User: The target is a DUF1344 domain-containing protein from Hyphomicrobiales.

Target sequence: MIGLVGLCSLAGLQATSAHAASVTNQNGEPHTLAVTEDGVKSELVVGAGETLTFCLTGCFITLPNGDRAALAGPESVELVGDGAIINR

Starting minibinder: SNYEAEKAYKIAYKFLRFQGEKNPRIRRLLESGAPLEEAVKVLAEDPEYADIADIIMDLLRKVA

Computed backbone of the complex, before any changes:
């Protein structure tokens, strides 16, 4: 007969990085943010009024107007027009 | 500003350190204390990273 013993304590919490960047699209239509993180290029589509978390370990971004910036991680990016306001 | 410039430098350096783990030429440049631009030029030789190298170089020039 097989006995199965199960329960351990609930001590194991998974911690995620609390200091990722966020992006909020203040425009009335979707905008795309080009992101390079750890050598991987990607496009982040941010819907109207949407807020997303990204840039967990630092990254470079290219805004729709072509401007480039470096993000250390905990910045808040507001997409306004074709540019952005970057807060730390 | 100095804050934005130092931030770009730190993030570029972190990325070049990761590349140095698999690229001995980059690693040796970083270890020798060469300017980061030299390591970026080596990175640019790889077509896969040429666009990223251009972004890094552009941001580093704003530091000067």
């Amino acid at each position: 007969m097989i006995g199965l013993v199960g329960l351990c304590s609930l001590a194991g919490l998974q911690a995620t990085s609390a200091h990722a960047a966020s992006v909020t699209n203040q425009n009335g239509e979707p905008h795309t943010l080009a992101v390079t993180e750890d050598g991987v290029k990607s496009e982040l589509v941010v819907g109207a009024g949407e807020t997303l978390t990204f840039c967990l370990t630092g990254c470079f971004i290219t805004l729709p107007n072509g401007d480039r910036a470096a993000l250390a991680g905990p910045e808040s990016v507001e997409l306004v027009g074709d540019g952005a306001i970057i807060n730390r | 500003s100095n804050y934005e410039a130092e931030k770009a430098y730190k993030i570029a350096y972190k990325f070049l350190r990761f590349q140095g783990e698999k690229n001995p030429r980059i690693r040796r440049l970083l270890e020798s204390g060469a300017p980061l631009e030299e390591a970026v030029k080596v990175l640019a030789e790889d077509p896969e990273y040429a666009d990223i190298a251009d972004i890094i170089m552009d941001l580093l020039r704003k530091v000067a």

Model: Every structure and outcome here reflects how a prediction model sees the interface, and none is a laboratory measurement.

User: How does the starting binder respond to E4Q, D54S and I55V?

Model: The calculation disfavors them. They remove an acid each from helices 1 and 4 and shorten a hydrophobic side chain. Neither design is placed reliably on the target, so contacts cannot explain the difference. The start remains the incumbent.

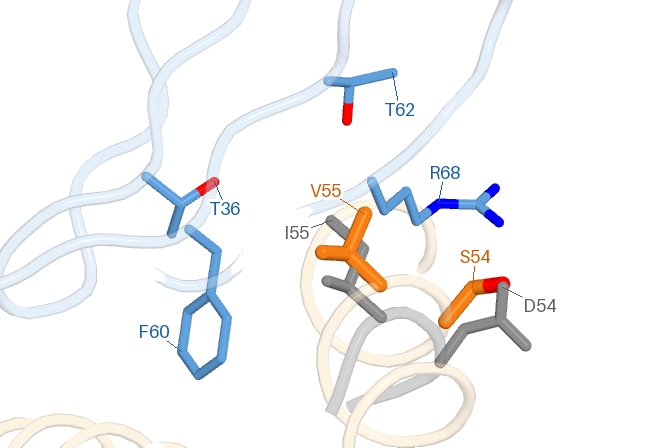
Binder mutations I55V and D54S near target Thr36, Phe60, Thr62 and Arg68, with old side chains gray, new ones orange and target residues blue. The close-ups each come from a single predicted structure, whose polar contacts are dashed; only those that persist from model to model count as bonds in the text.

User: What about F18H, D54R and L59Y?

Model: The predicted effect is negative. Binder positions 18 and 59 become more polar and position 54 reverses its charge, but the docking is too uncertain to assign blame.

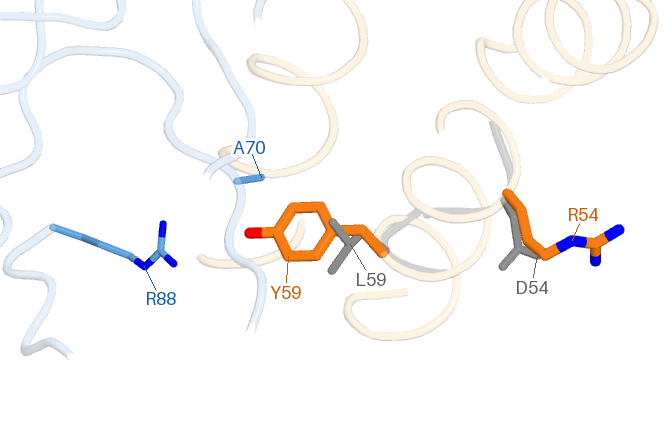
L59Y and D54R with target Ala70 and Arg88, the old binder overlaid on the new pose.

User: And I11V alone?

Model: The calculation sees essentially no change. This helix 1 side chain loses one carbon, the binder still lacks a dependable placement, and the incumbent stays.

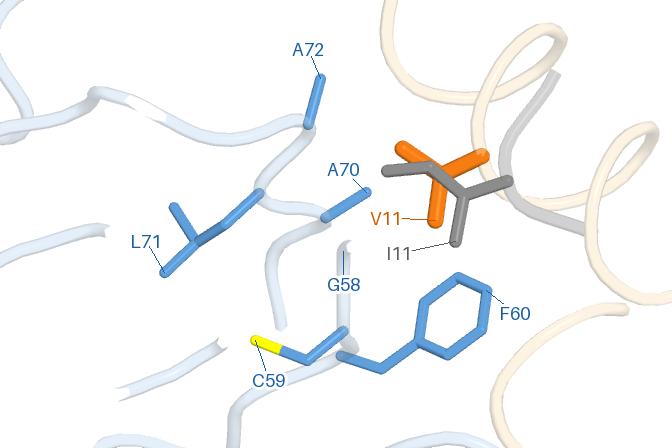
I11V among target Gly58, Cys59, Phe60 and Ala70.

User: What does K14Y do?

Model: It is expected to hurt. An aromatic ring replaces a flexible, positive side chain on helix 1, with no trustworthy contacts to suggest why that matters.

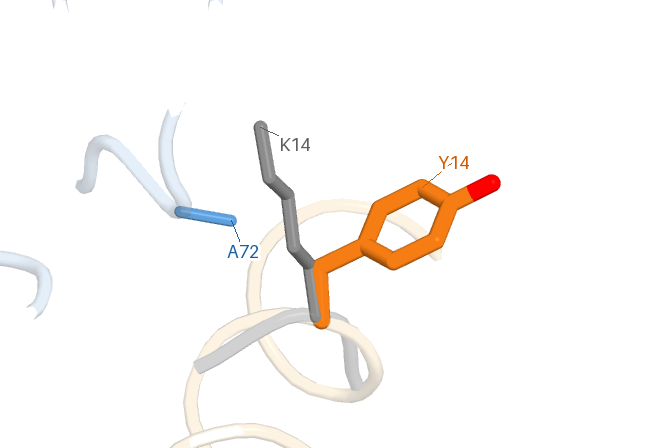
K14Y with target Ala72, the old binder overlaid on the new pose.

User: How do Y3F, D54L and D58N fare?

Model: This step is disfavored. Helix 1 loses a hydroxyl and helix 4 loses two negative charges. The pose remains unresolved, as does the cause.

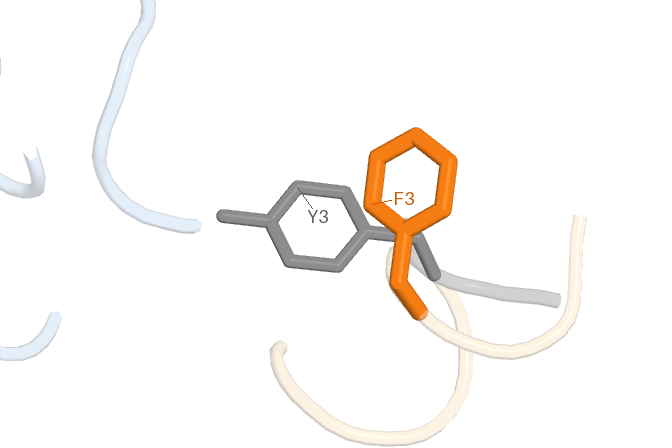
Y3F, with the old binder overlaid on the new pose and no target residue near enough to draw.

User: And I52Q?

Model: Its predicted effect is negative. A polar amide replaces a branched hydrocarbon on helix 4, but neither design docks convincingly enough to interpret.

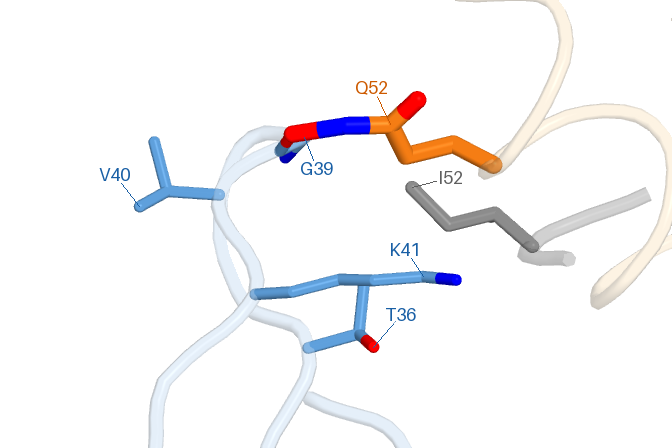
I52Q near target Thr36, Gly39, Val40 and Lys41.

User: What happens with A8V?

Model: It is strongly favored and gives the new incumbent. The model now places the binder confidently, with helices 1 and 4 against the target. Yet binder Val8 only grazes target Ala70, which hardly explains so large an effect. Its added bulk may help settle helix 1 so that neighboring side chains meet the target.

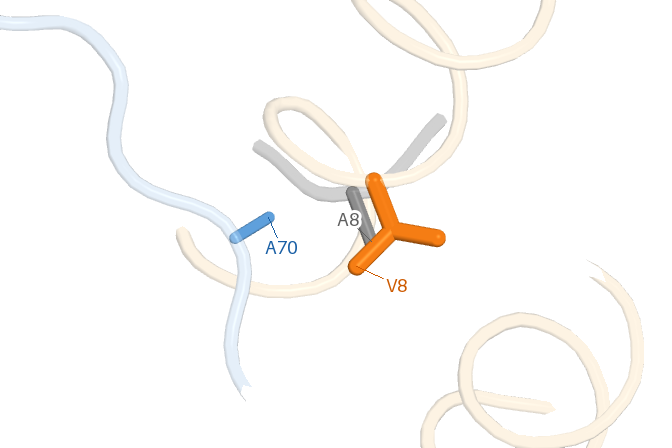
A8V beside target Ala70.

User: With Val8 kept, what about K7H, I52S and L59M?

Model: Together they are expected to hurt. Binder Lys7 lies against target Ala70 and Ala72, hydrogen-bonds to the Ala70 backbone and forms a salt bridge with Glu75, whereas His7 keeps only the Ala72 contact. Binder Ser52 scarcely reaches target Thr36, Gly39 and Lys41, which Ile52 covers. Binder Met59 adds contact with target Ala70, but binder Asp54 loses its bridge to target Arg68. The losses plausibly outweigh the gains, though no mutation is isolated.

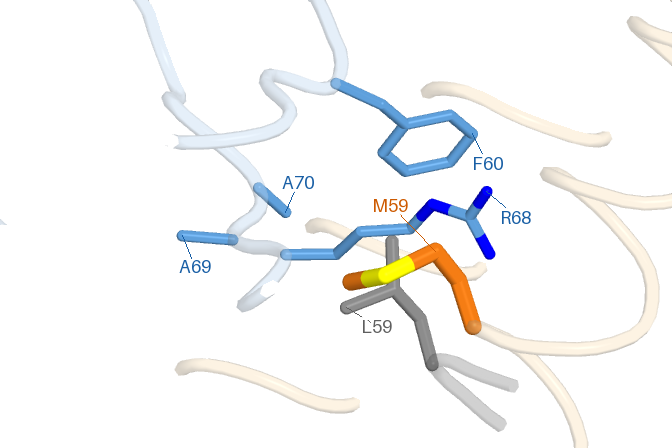
L59M near target Phe60, Arg68, Ala69 and Ala70.

User: And Y3Q, K7N and I52R?

Model: The predicted effect is strongly negative. Binder Tyr3 rests against target Arg88, which Gln3 hardly reaches. Binder Asn7 stays against target Ala70 and Ala72 but lacks lysine's hydrogen bond and salt bridge. Binder Arg52 keeps isoleucine's contacts and adds a hydrogen bond to the target's Gly39 backbone, apparently without making up the difference.

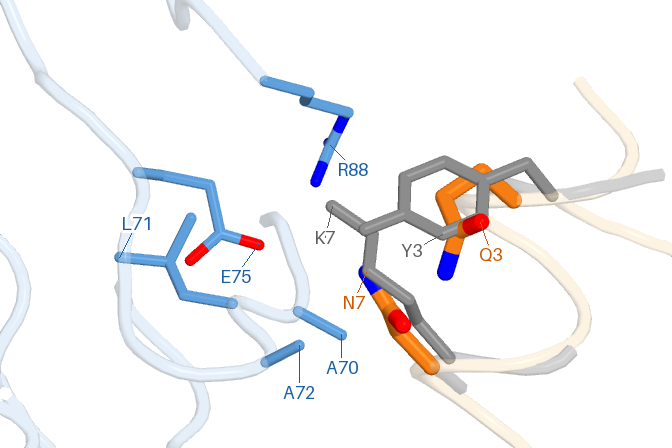
K7N and Y3Q near target Ala70, Ala72, Glu75 and Arg88.

User: What does I11V do with Val8 present?

Model: It is favored and joins the incumbent. Binder Val11 keeps target Phe60 and Ala70 while trading Leu71 for Cys59. Binder Phe15 and Ile52 both gain contact with target Phe60, giving up contacts around target Asp38, Gly39 and Lys41. The smaller side chain may let hydrophobic groups gather around that ring. Since the same mutation is neutral in the starting design, its value seems to depend on an established pose.

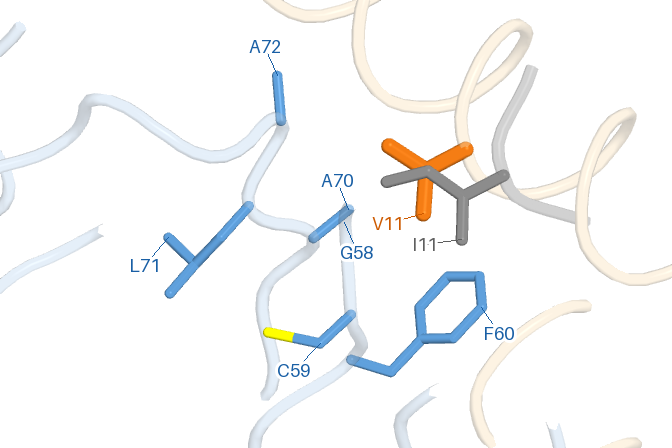
I11V among target Cys59, Phe60, Ala70 and Leu71.

User: With both valines in place, how does Y3E fare?

Model: It is strongly disfavored. Binder Glu3 keeps the contact with target Arg88 and even adds a salt bridge. However, binder Lys7 loses its hydrogen bond to target Ala70, binder Val11 leaves that same alanine, and binder Phe15 leaves target Phe60. In this sequence, the new charge pair may draw helix 1 away from a better fit.

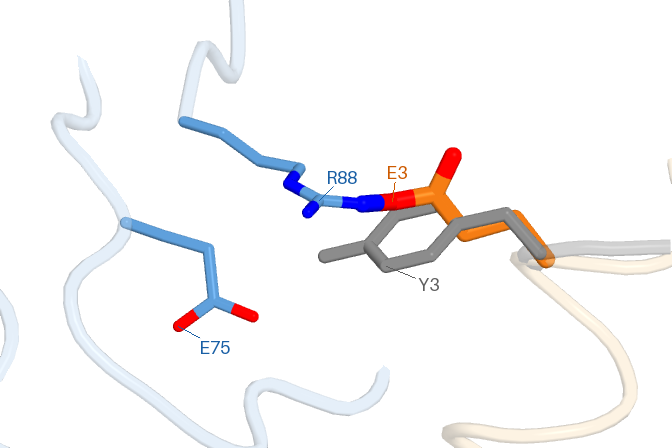
Y3E near target Glu75 and Arg88.

User: What about D51E, I55E and D58E?

Model: They are expected to hurt badly, and the model can no longer place the binder reliably. In the incumbent, Asp51 pairs with target Lys41, while Asp58 pairs with target Arg68 and binder Ile55 lies against that arginine. Lengthening both acids could spoil the pairing, and a charge at position 55 could disrupt nonpolar packing. This step cannot separate those possibilities.

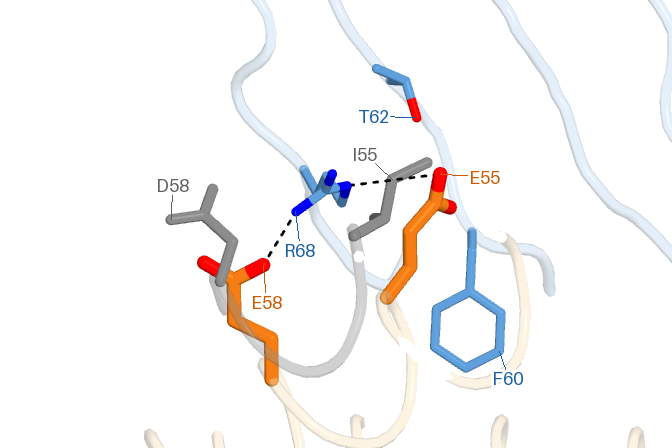
I55E and D58E near target Phe60, Thr62 and Arg68.

User: And I52T alone?

Model: The calculation disfavors it. Binder Ile52 touches target Thr36 and Phe60, whereas the smaller, more polar threonine reaches only Thr36. Binder Ile55 picks up target Phe60, but binder Lys14 loses a hydrogen bond to target Thr57. The rearrangement seems to compensate only partly.

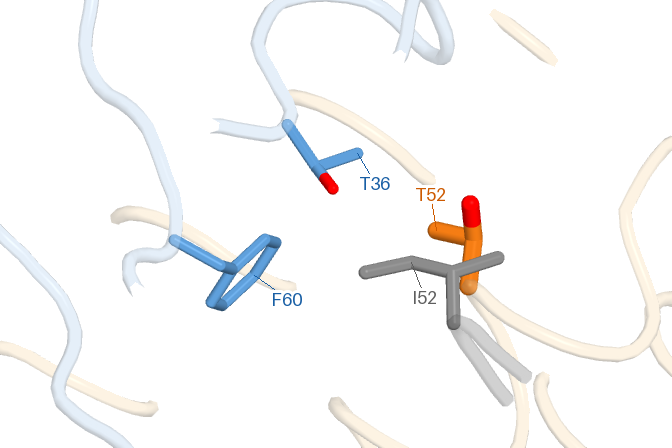
I52T beside target Thr36 and Phe60.

User: What about Y3E, K7T and I52T together?

Model: The predicted effect is positive, and all three enter the incumbent. Binder Thr7 keeps lysine's packing along target Ala70, Leu71 and Ala72, without the hydrogen bond or the bridge to Glu75. Binder Glu3 rests on target Arg88 with no salt bridge, and binder Thr52 again keeps target Thr36 while binder Ile55 takes over target Phe60.

Y3E and I52T are each disfavored alone, so the mutations appear to depend on their context. A compact threonine might let helix 1 accommodate the glutamate, but K7T is not isolated, and the contacts do not clearly explain the gain.

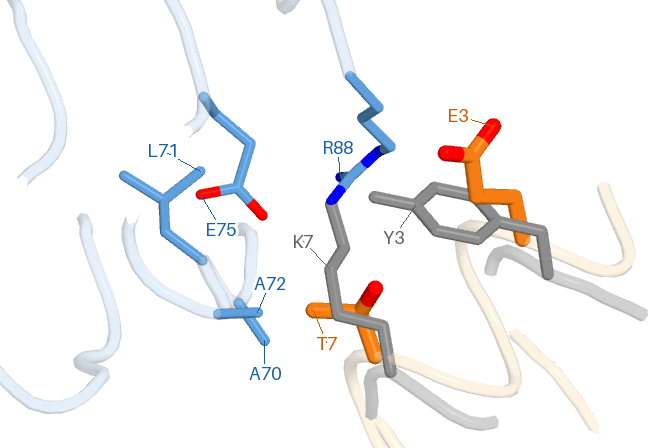
K7T and Y3E near target Ala70, Leu71, Ala72, Glu75 and Arg88.

User: From there, what does E3D do?

Model: The predicted effect is about neutral, so Glu3 stays. The shorter aspartate only brushes target Arg88, suggesting that close contact there matters little in this design.

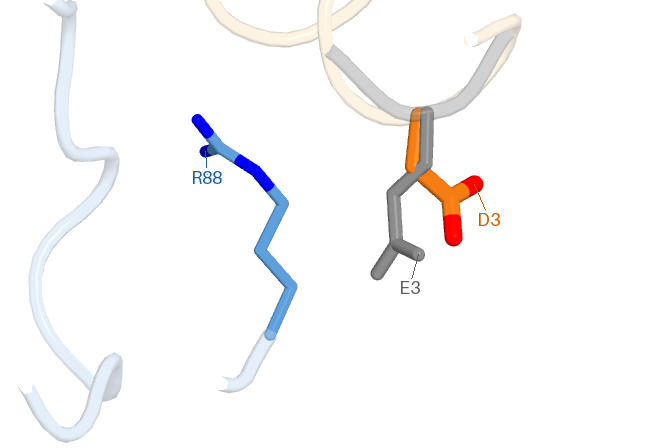
E3D beside target Arg88.

User: How about I55V, I56L and D58S?

Model: This step is strongly disfavored. Binder Val55 and Leu56 still meet target Phe60, and Val55 retains target Arg68, but binder Ser58 offers that arginine a hydrogen bond in place of a salt bridge. Binder Phe15, Tyr49 and Thr52 also lose target Asp38, Gly39 and Thr36, respectively. Both the lost charge and the altered side chain shapes may contribute.

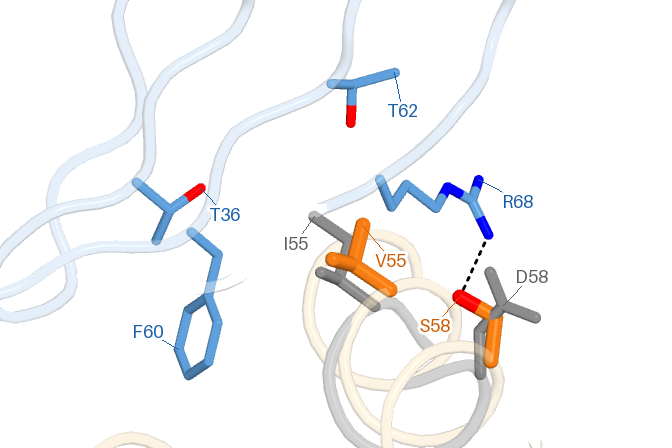
I55V and D58S near target Thr36, Phe60, Thr62 and Arg68.

User: And D54N, D58E and L59D?

Model: The predicted effect is sharply negative, leaving no dependable pose. In the incumbent, Asp54 and Asp58 both pair with target Arg68, and binder Leu59 nestles against target Phe60, Arg68 and Ala69. Burying an acid in leucine's place is probably costly, though neutralizing one aspartate and lengthening the other could also matter.

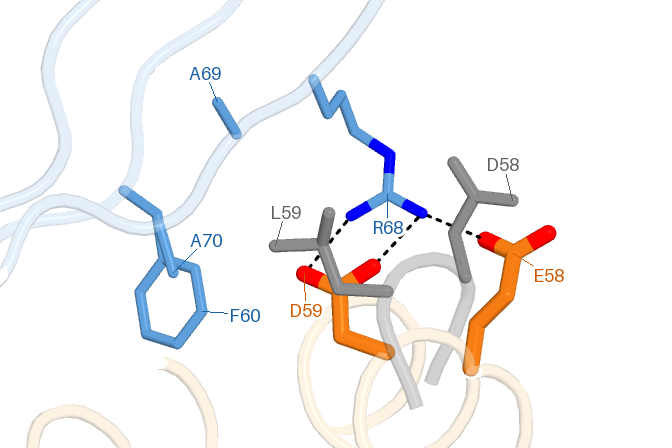
L59D and D58E near target Phe60, Arg68, Ala69 and Ala70.

User: Which design ranks highest overall?

Model: The incumbent carrying Y3E, K7T, A8V, I11V and I52T, which is strongly favored over the start and has a confidently predicted interface.

Its sequence: SNEEAETVYKVAYKFLRFQGEKNPRIRRLLESGAPLEEAVKVLAEDPEYADTADIIMDLLRKVA

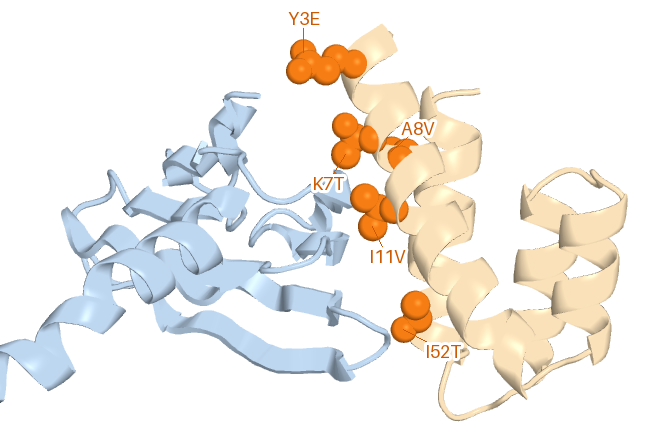
The whole complex, with the target pale blue, the binder pale orange and side chains that differ from the start as orange spheres.

User: What does this target want from a binder?

Model: The predictions favor compact, branched side chains on helix 1 around target Ala70. Binder Val8 and Val11 have the clearest support, each from a single mutation. Thr7, Glu3 and Thr52 are favored as a set, and the latter two are expected to hurt when introduced alone.

On helix 4, they favor hydrophobic Ile55, Ile56 and Leu59 over target Phe60, bordered by aspartates: Asp51 for target Lys41, and Asp54 and Asp58 for target Arg68. That pattern rests on modelled contacts and grouped mutations, so each residue's share is uncertain.

The calculations argue against putting acids at binder positions 55 or 59 while altering those aspartates. They also caution against judging a mutation by one new salt bridge or hydrogen bond, which can come with losses elsewhere along the interface.